# A minibinder against a SpoIIAA-like protein

This site on a SpoIIAA-like protein from Pseudomonadota posed a problem of covering greasy side chains without stranding polar groups. It is rich in leucine and isoleucine, but its glycines and loops also expose backbone that needs hydrogen-bond partners once water is displaced. All structures and outcomes here were computed rather than measured.

Target sequence: MHQFHPSADDVIAVTVEGQITSADLQALMDRIEQVLSRHPAMHMFIETRSLGTLELAGFGGHLARAIPLLKELRRFGRIAVVADQAWVRAGTRLESALLPFVSYRVYRPEQRDEALAWVTQG

Starting binder: HSGMTKEDLLEKLAKIRDKLIKYIGEGDEKALEEAFELALEWDKEVTIEEDDLEEVFNYDPFRINLGL

Structure prediction before any mutation:
Amino acid sequence: MHQFHPSADDVIAVTVEGQITSADLQALMDRIEQVLSRHPAMHMFIETRSLGTLELAGFGGHLARAIPLLKELRRFGRIAVVADQAWVRAGTRLESALLPFVSYRVYRPEQRDEALAWVTQG
Amino acid sequence: HSGMTKEDLLEKLAKIRDKLIKYIGEGDEKALEEAFELALEWDKEVTIEEDDLEEVFNYDPFRINLGL
């Protein structure tokens, strides 16, 4: 499930918890495309909680929709990941080493406000 | 029994991940196109048997690259 939070027009702030459904992925992709249609760059605050399962039906279409965005990596500015699970934090740190154009930062839950402040800096 | 097993699906995700890494690290445009094609075939192979949520995140090295 997902919940979007109020944020600046070029910032997506979202919490993803537990089960990741096709509707969750559709909502996220719609929001990303909306922000990129209106702004030259975007930033993301992603909070993950107790991630466990993924709906496999329809996943390929969402992934296929996301893959071309790798050509747009320079339009992704700051990405903060707040994660309660150590494997998510470790994976995010590894991913950040592979994406030199994107400013990735990984935070623990107690640093949530710090992460949000960093993503929303002007 | 029709469609893909869980192991087959995880193998396909690993192939997509490896191709995306080649694109990101080496600029391999063909790898990006191949990853896109594999993702499109996913729904043809899964739509009947995999309506249920699948516990993918217990396969940690594989899940690290699922688009966070």

Each step made one or more swaps in the incumbent, the best design so far. Residues are the binder's unless marked as the target's.

## The helical face

Step 1. Introduced into the starting binder, Y23→L/I24→H/L40→F/R63→K was a large predicted setback. Y23 and I24 had rested on target L70, I24 also on target L99, and L40 on target A64, while R63 had no stable partner. The variant could not be placed reliably, and no single swap could be blamed.

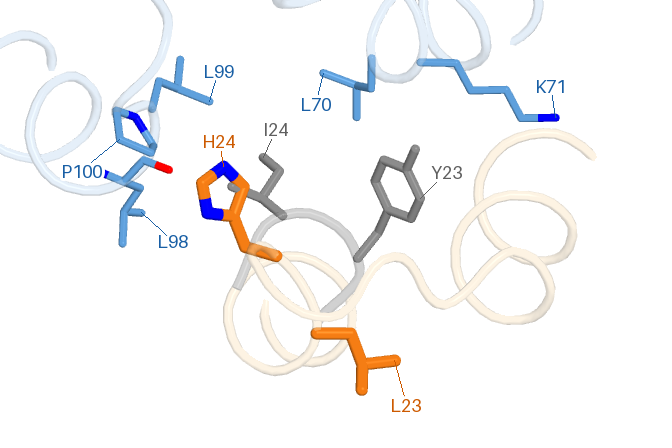
I24→H and Y23→L overlaid on the earlier pose near target L70, K71, L98, L99 and P100, with old side chains gray, new ones orange and target residues blue. Only one of the repeated predictions is pictured each time, with dashes for its possible hydrogen bonds; the text goes by what most predictions agree on, which may be fewer bonds.

Step 2. Y23→F, when placed in the incumbent, shifted predicted binding sharply for the worse. Tyrosine had lain against target L70, and removing just its hydroxyl left the pose uncertain. That hydroxyl had shown no hydrogen bond to the target, so the contacts did not explain the loss.

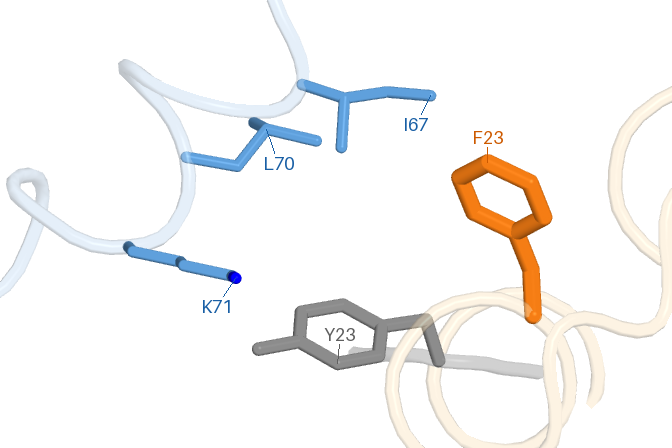
Y23→F beside target I67, L70 and K71.

Step 3. For the Y23→A/E55→K/F57→Y/I64→P variant, predicted binding deteriorated greatly. Y23 had touched target L70 and F57 target T53, while the other two had no lasting contacts. No dependable pose emerged. Losing Y23 may have been enough, given step 2.

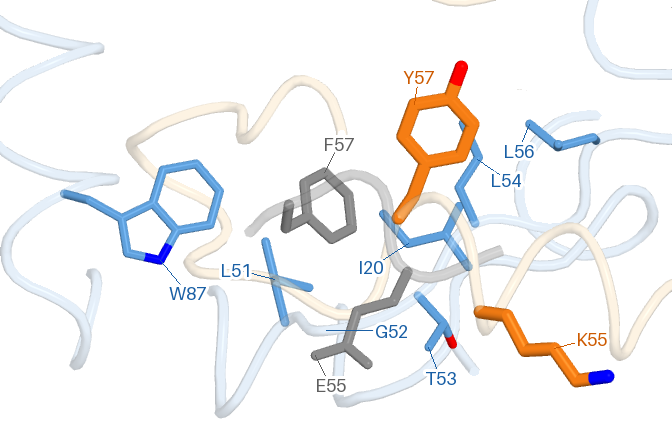
F57→Y and E55→K overlaid on the earlier pose near target I20, T53, L54 and W87.

Step 4. Introducing A39→S was a severe setback for modelled binding. The alanine methyl on helix 2 had nestled against target L63 and A64, whereas serine gave no settled pose. A hydroxyl was probably costly to bury in that nonpolar spot.

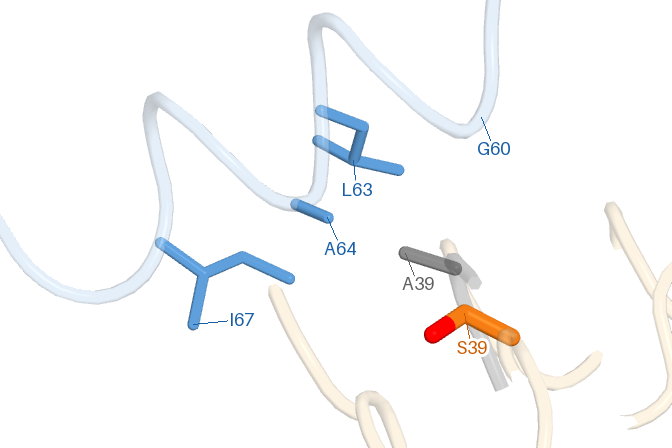
A39→S overlaid on the earlier pose near target G60, L63, A64 and I67.

Step 5. A35→L, placed in helix 2, shifted predicted binding unfavorably. Alanine had only grazed target I67, and with leucine the placement became unreliable, perhaps for lack of room. The starting design remained the incumbent.

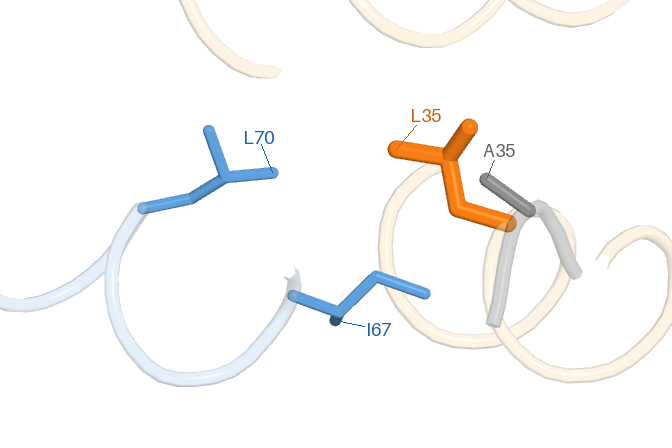
A35→L beside target I67 and L70.

## The strand and its flanks

Step 6. For the D51→V variant, predicted binding improved greatly. Aspartate had made no steady contact from the binder's short strand. Valine packed against target L54 and L56 and formed a backbone-to-backbone hydrogen bond with the former. Being nonpolar and β-branched, it plausibly suited both the leucines and the strand geometry.

The pose shifted as well. I48 reached target L56, E49 paired with that residue's backbone, and E50 hydrogen-bonded to target Q19, while L40 left target A64 and D43 left target G60. This variant became the incumbent.

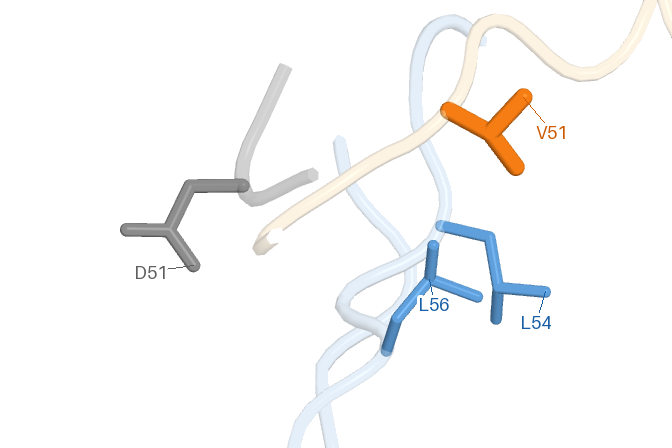
D51→V beside target L54 and L56, with the old binder overlaid on the new pose.

Step 7. Introduced at the C terminus, L68→I was predicted to be neutral. Leucine had touched target L94 and isoleucine found no regular partner, suggesting that this contact was worth little. L68 stayed.

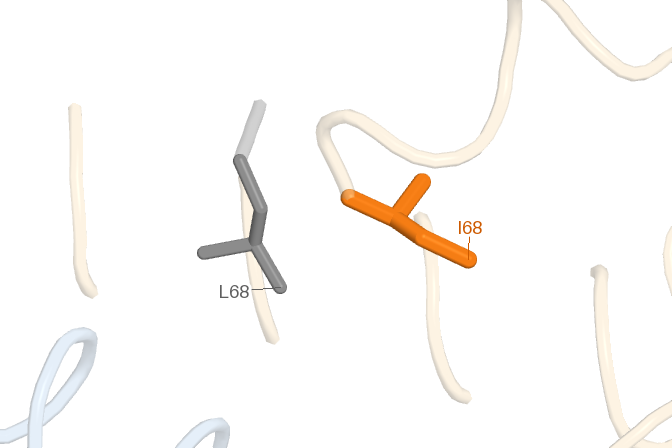
L68→I with the old binder overlaid on the new pose and no target residue near enough to draw.

Step 8. F36→E, when placed in the incumbent, left predicted binding about where it was. On helix 2, phenylalanine had covered target A64 and P68, and glutamate kept only the former. L40 regained target A64 and I21 lost target L98. The ring seemed dispensable, but the swap was not kept.

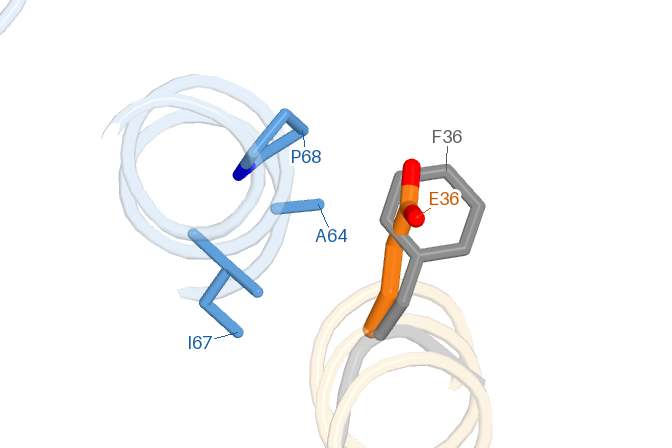
F36→E beside target A64, I67 and P68.

Step 9. For the E49→F/E50→M/V51→E/F57→L variant, computed binding deteriorated steeply. E49 and V51 had paired with the target backbone, E50 had hydrogen-bonded to target Q19 and T53, and F57 had covered target W87, A90, G91 and L94. No trustworthy pose remained. Returning a carboxylate to position 51 was a likely contributor, though it was not isolated here.

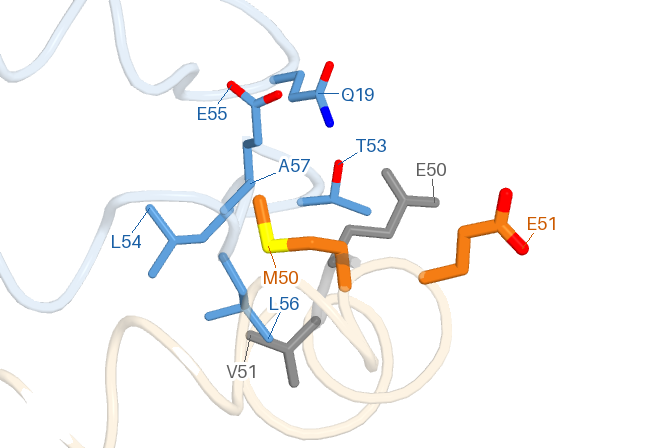
E50→M and V51→E overlaid on the earlier pose near target Q19, T53, L54 and L56.

Step 10. Introduced together, L9→F/L53→I/F57→Y/L68→I were a predicted setback. Positions 9, 53 and 68 kept their partners, but Y57 on helix 3 retained only target G91. W42 lost its hydrogen bond to the backbone of target L56, D43 traded one with target G58 for target G60, and L40 gained target A64. Reduced packing at position 57 may have contributed.

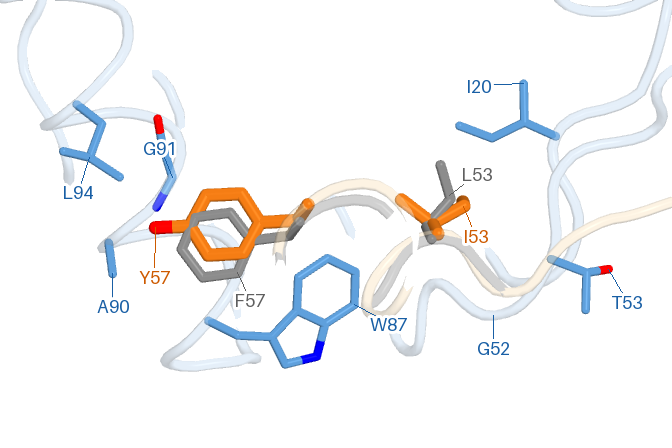
L53→I and F57→Y beside target I20, T53, W87, G91 and L94.

## Helices 1 and 3

Step 11. L20→A, placed in helix 1, left modelled binding essentially unchanged. Leucine had pressed on target I67 and L70, whereas alanine only brushed the latter. New contacts from Y23, I24 and A35 to target K71, L73 and I67, respectively, may have compensated, although I16 left target L63 and W42 and D43 each lost a hydrogen bond.

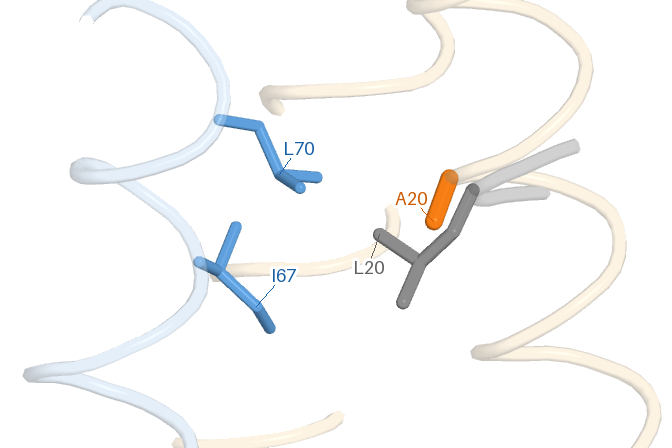
L20→A beside target I67 and L70.

Step 12. For the L20→E/I24→S/L32→I/L53→Y variant, predicted binding fell sharply. The first three positions had converged on target L70, and L53 had sat among target I20, G52, T53, L54 and W87. The pose became indeterminate. Polar groups on a greasy patch or crowding by tyrosine could each have been responsible.

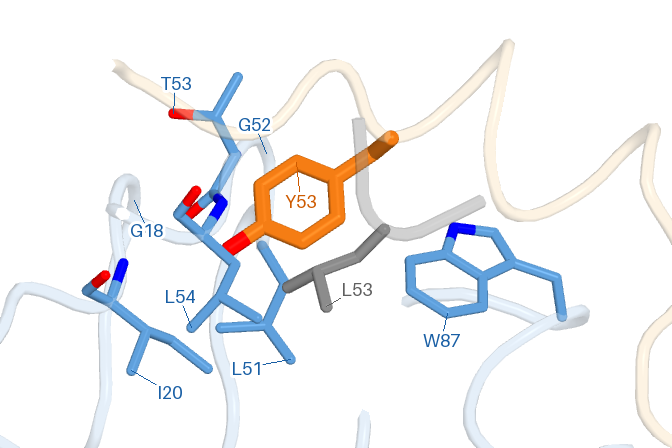
L53→Y overlaid on the earlier pose near target I20, G52, T53, L54 and W87.

Step 13. Introduced into helix 3, E54→V was a neutral change in the prediction. Both side chains leaned on target W87, so the charge appeared unnecessary. The incumbent still carried only D51→V.

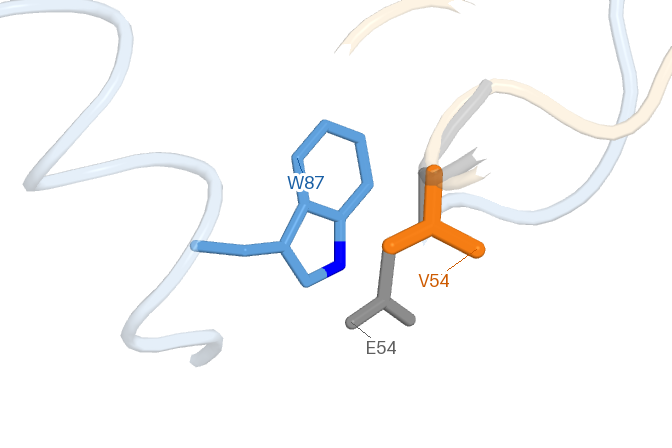
E54→V beside target W87.

## The C-terminal loop and the helices

Step 14. G25→Y/F36→E/D60→F/N65→L, when placed in the incumbent, shifted predicted binding favorably. Positions 25, 60 and 65 had lacked stable partners. Now Y25 on helix 1 hydrogen-bonded to the backbone of target L98. In the loop, F60 met target L63, while L65 packed against target L63, A66, I67 and L70 and bonded through its backbone to target H62. Position 36 exchanged target A64 for target I67 and kept target P68.

L40 and D43 recovered target A64 and G60, while L9, I21 and I24 lost target L56, L98 and L99, respectively. The more hydrophobic loop plausibly helped cover the target helix, but no swap could take sole credit. All four were carried forward.

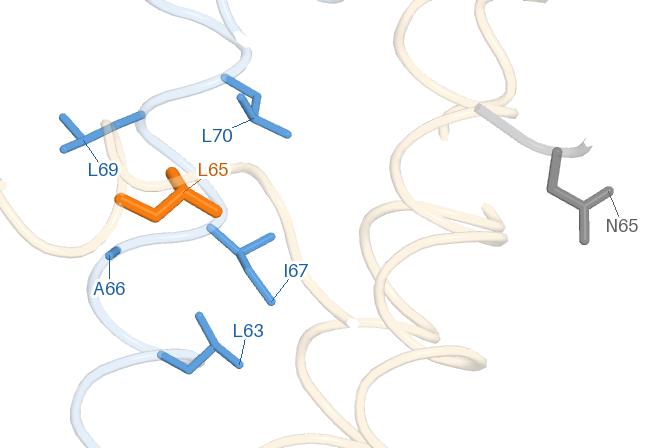
N65→L near target L63, A66, I67 and L70, with the old binder overlaid on the new pose.

Step 15. For the Y25→W variant, binding was predicted to persist unchanged. Tryptophan, also an aromatic hydrogen-bond donor, kept the bond to the backbone of target L98 and added packing there without evident benefit. Y25 stayed.

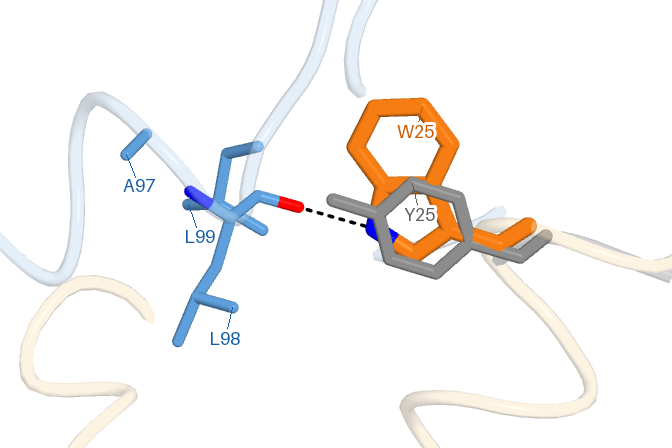
Y25→W beside target A97, L98 and L99.

Step 16. Introducing E54→M was neutral for computed binding. Methionine lay against target W87 as glutamate and valine had, suggesting an undemanding contact. E54 stayed.

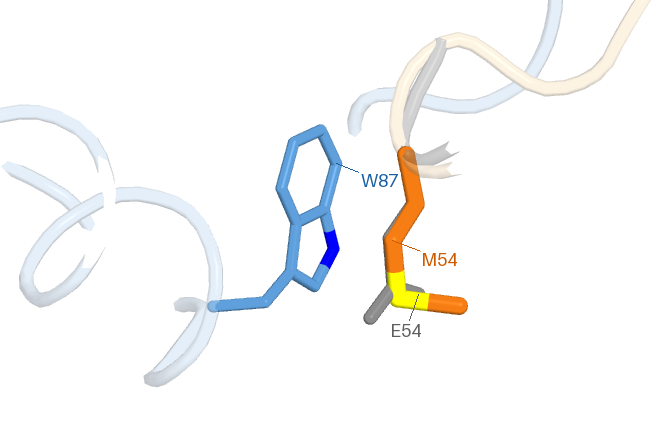
E54→M beside target W87.

Step 17. L20→M, placed in the incumbent, left predicted binding about level. Methionine, similarly nonpolar, preserved the contacts with target I67 and L70. A35 gained target I67, and I64 moved from target L99 to target M44. The swap was not kept.

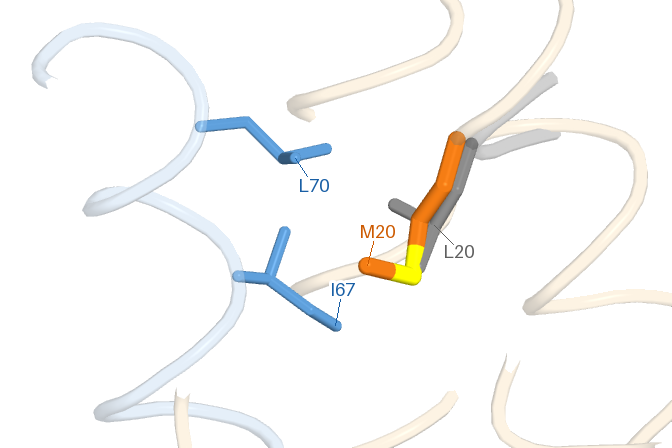
L20→M beside target I67 and L70.

Step 18. For the W42→I variant, predicted binding improved. On helix 2, tryptophan had contacted target L56 and F59, whereas isoleucine sat against target F59 and G60. L9 regained target L56 and V51 gained packing on target L54, while L13 lost target F59 and V56 lost target L54. The smaller side chain may have fitted this target loop more easily. The swap was kept.

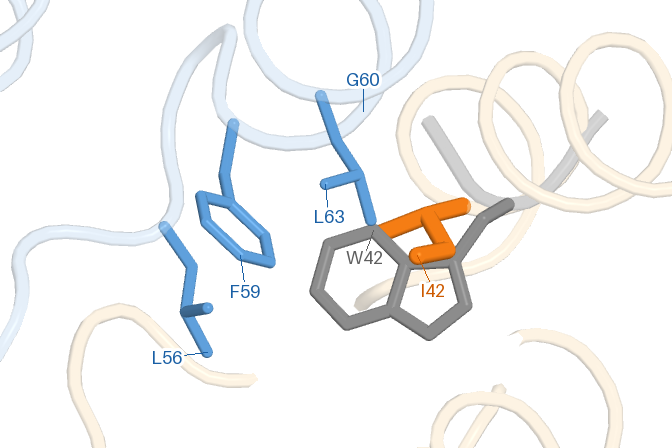
W42→I beside target L56, F59, G60 and L63.

## The whole interface

The best design carried G25→Y/F36→E/W42→I/D51→V/D60→F/N65→L. It ranked far above the start in predicted binding, with a confidently modelled interface.

Final binder: HSGMTKEDLLEKLAKIRDKLIKYIYEGDEKALEEAEELALEIDKEVTIEEVDLEEVFNYFPFRILLGL

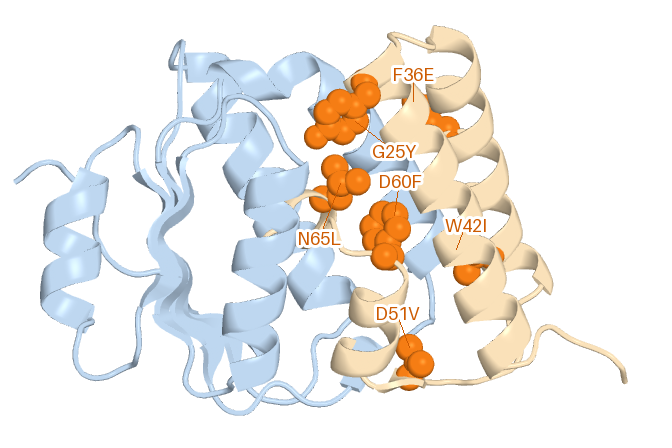
The final complex, with the target pale blue, the binder pale orange and side chains that differ from the start as orange spheres.

The predictions favored a binder that combined backbone pairing with broad nonpolar cover. The clearest preference was for valine over aspartate at position 51, where the binder's strand ran along target L54 and L56. Nearby, the best model had isoleucine rather than tryptophan at 42, D43 hydrogen-bonding to the backbone of target F59 through G61, and hydrophobic L53 and F57 against target W87. Around target L63 to L70, the predictions favored tyrosine at 23 and small alanines at 35 and 39, although these were probed only in the starting design. Nonpolar F60 and L65 and an aromatic donor at 25 were supported only as part of a group.

Positions 20, 36, 54 and 68 tolerated the single swaps tried. The predictions argued against replacing Y23, adding bulk at 35, putting a hydroxyl at 39 or leaving an acidic side chain at 51.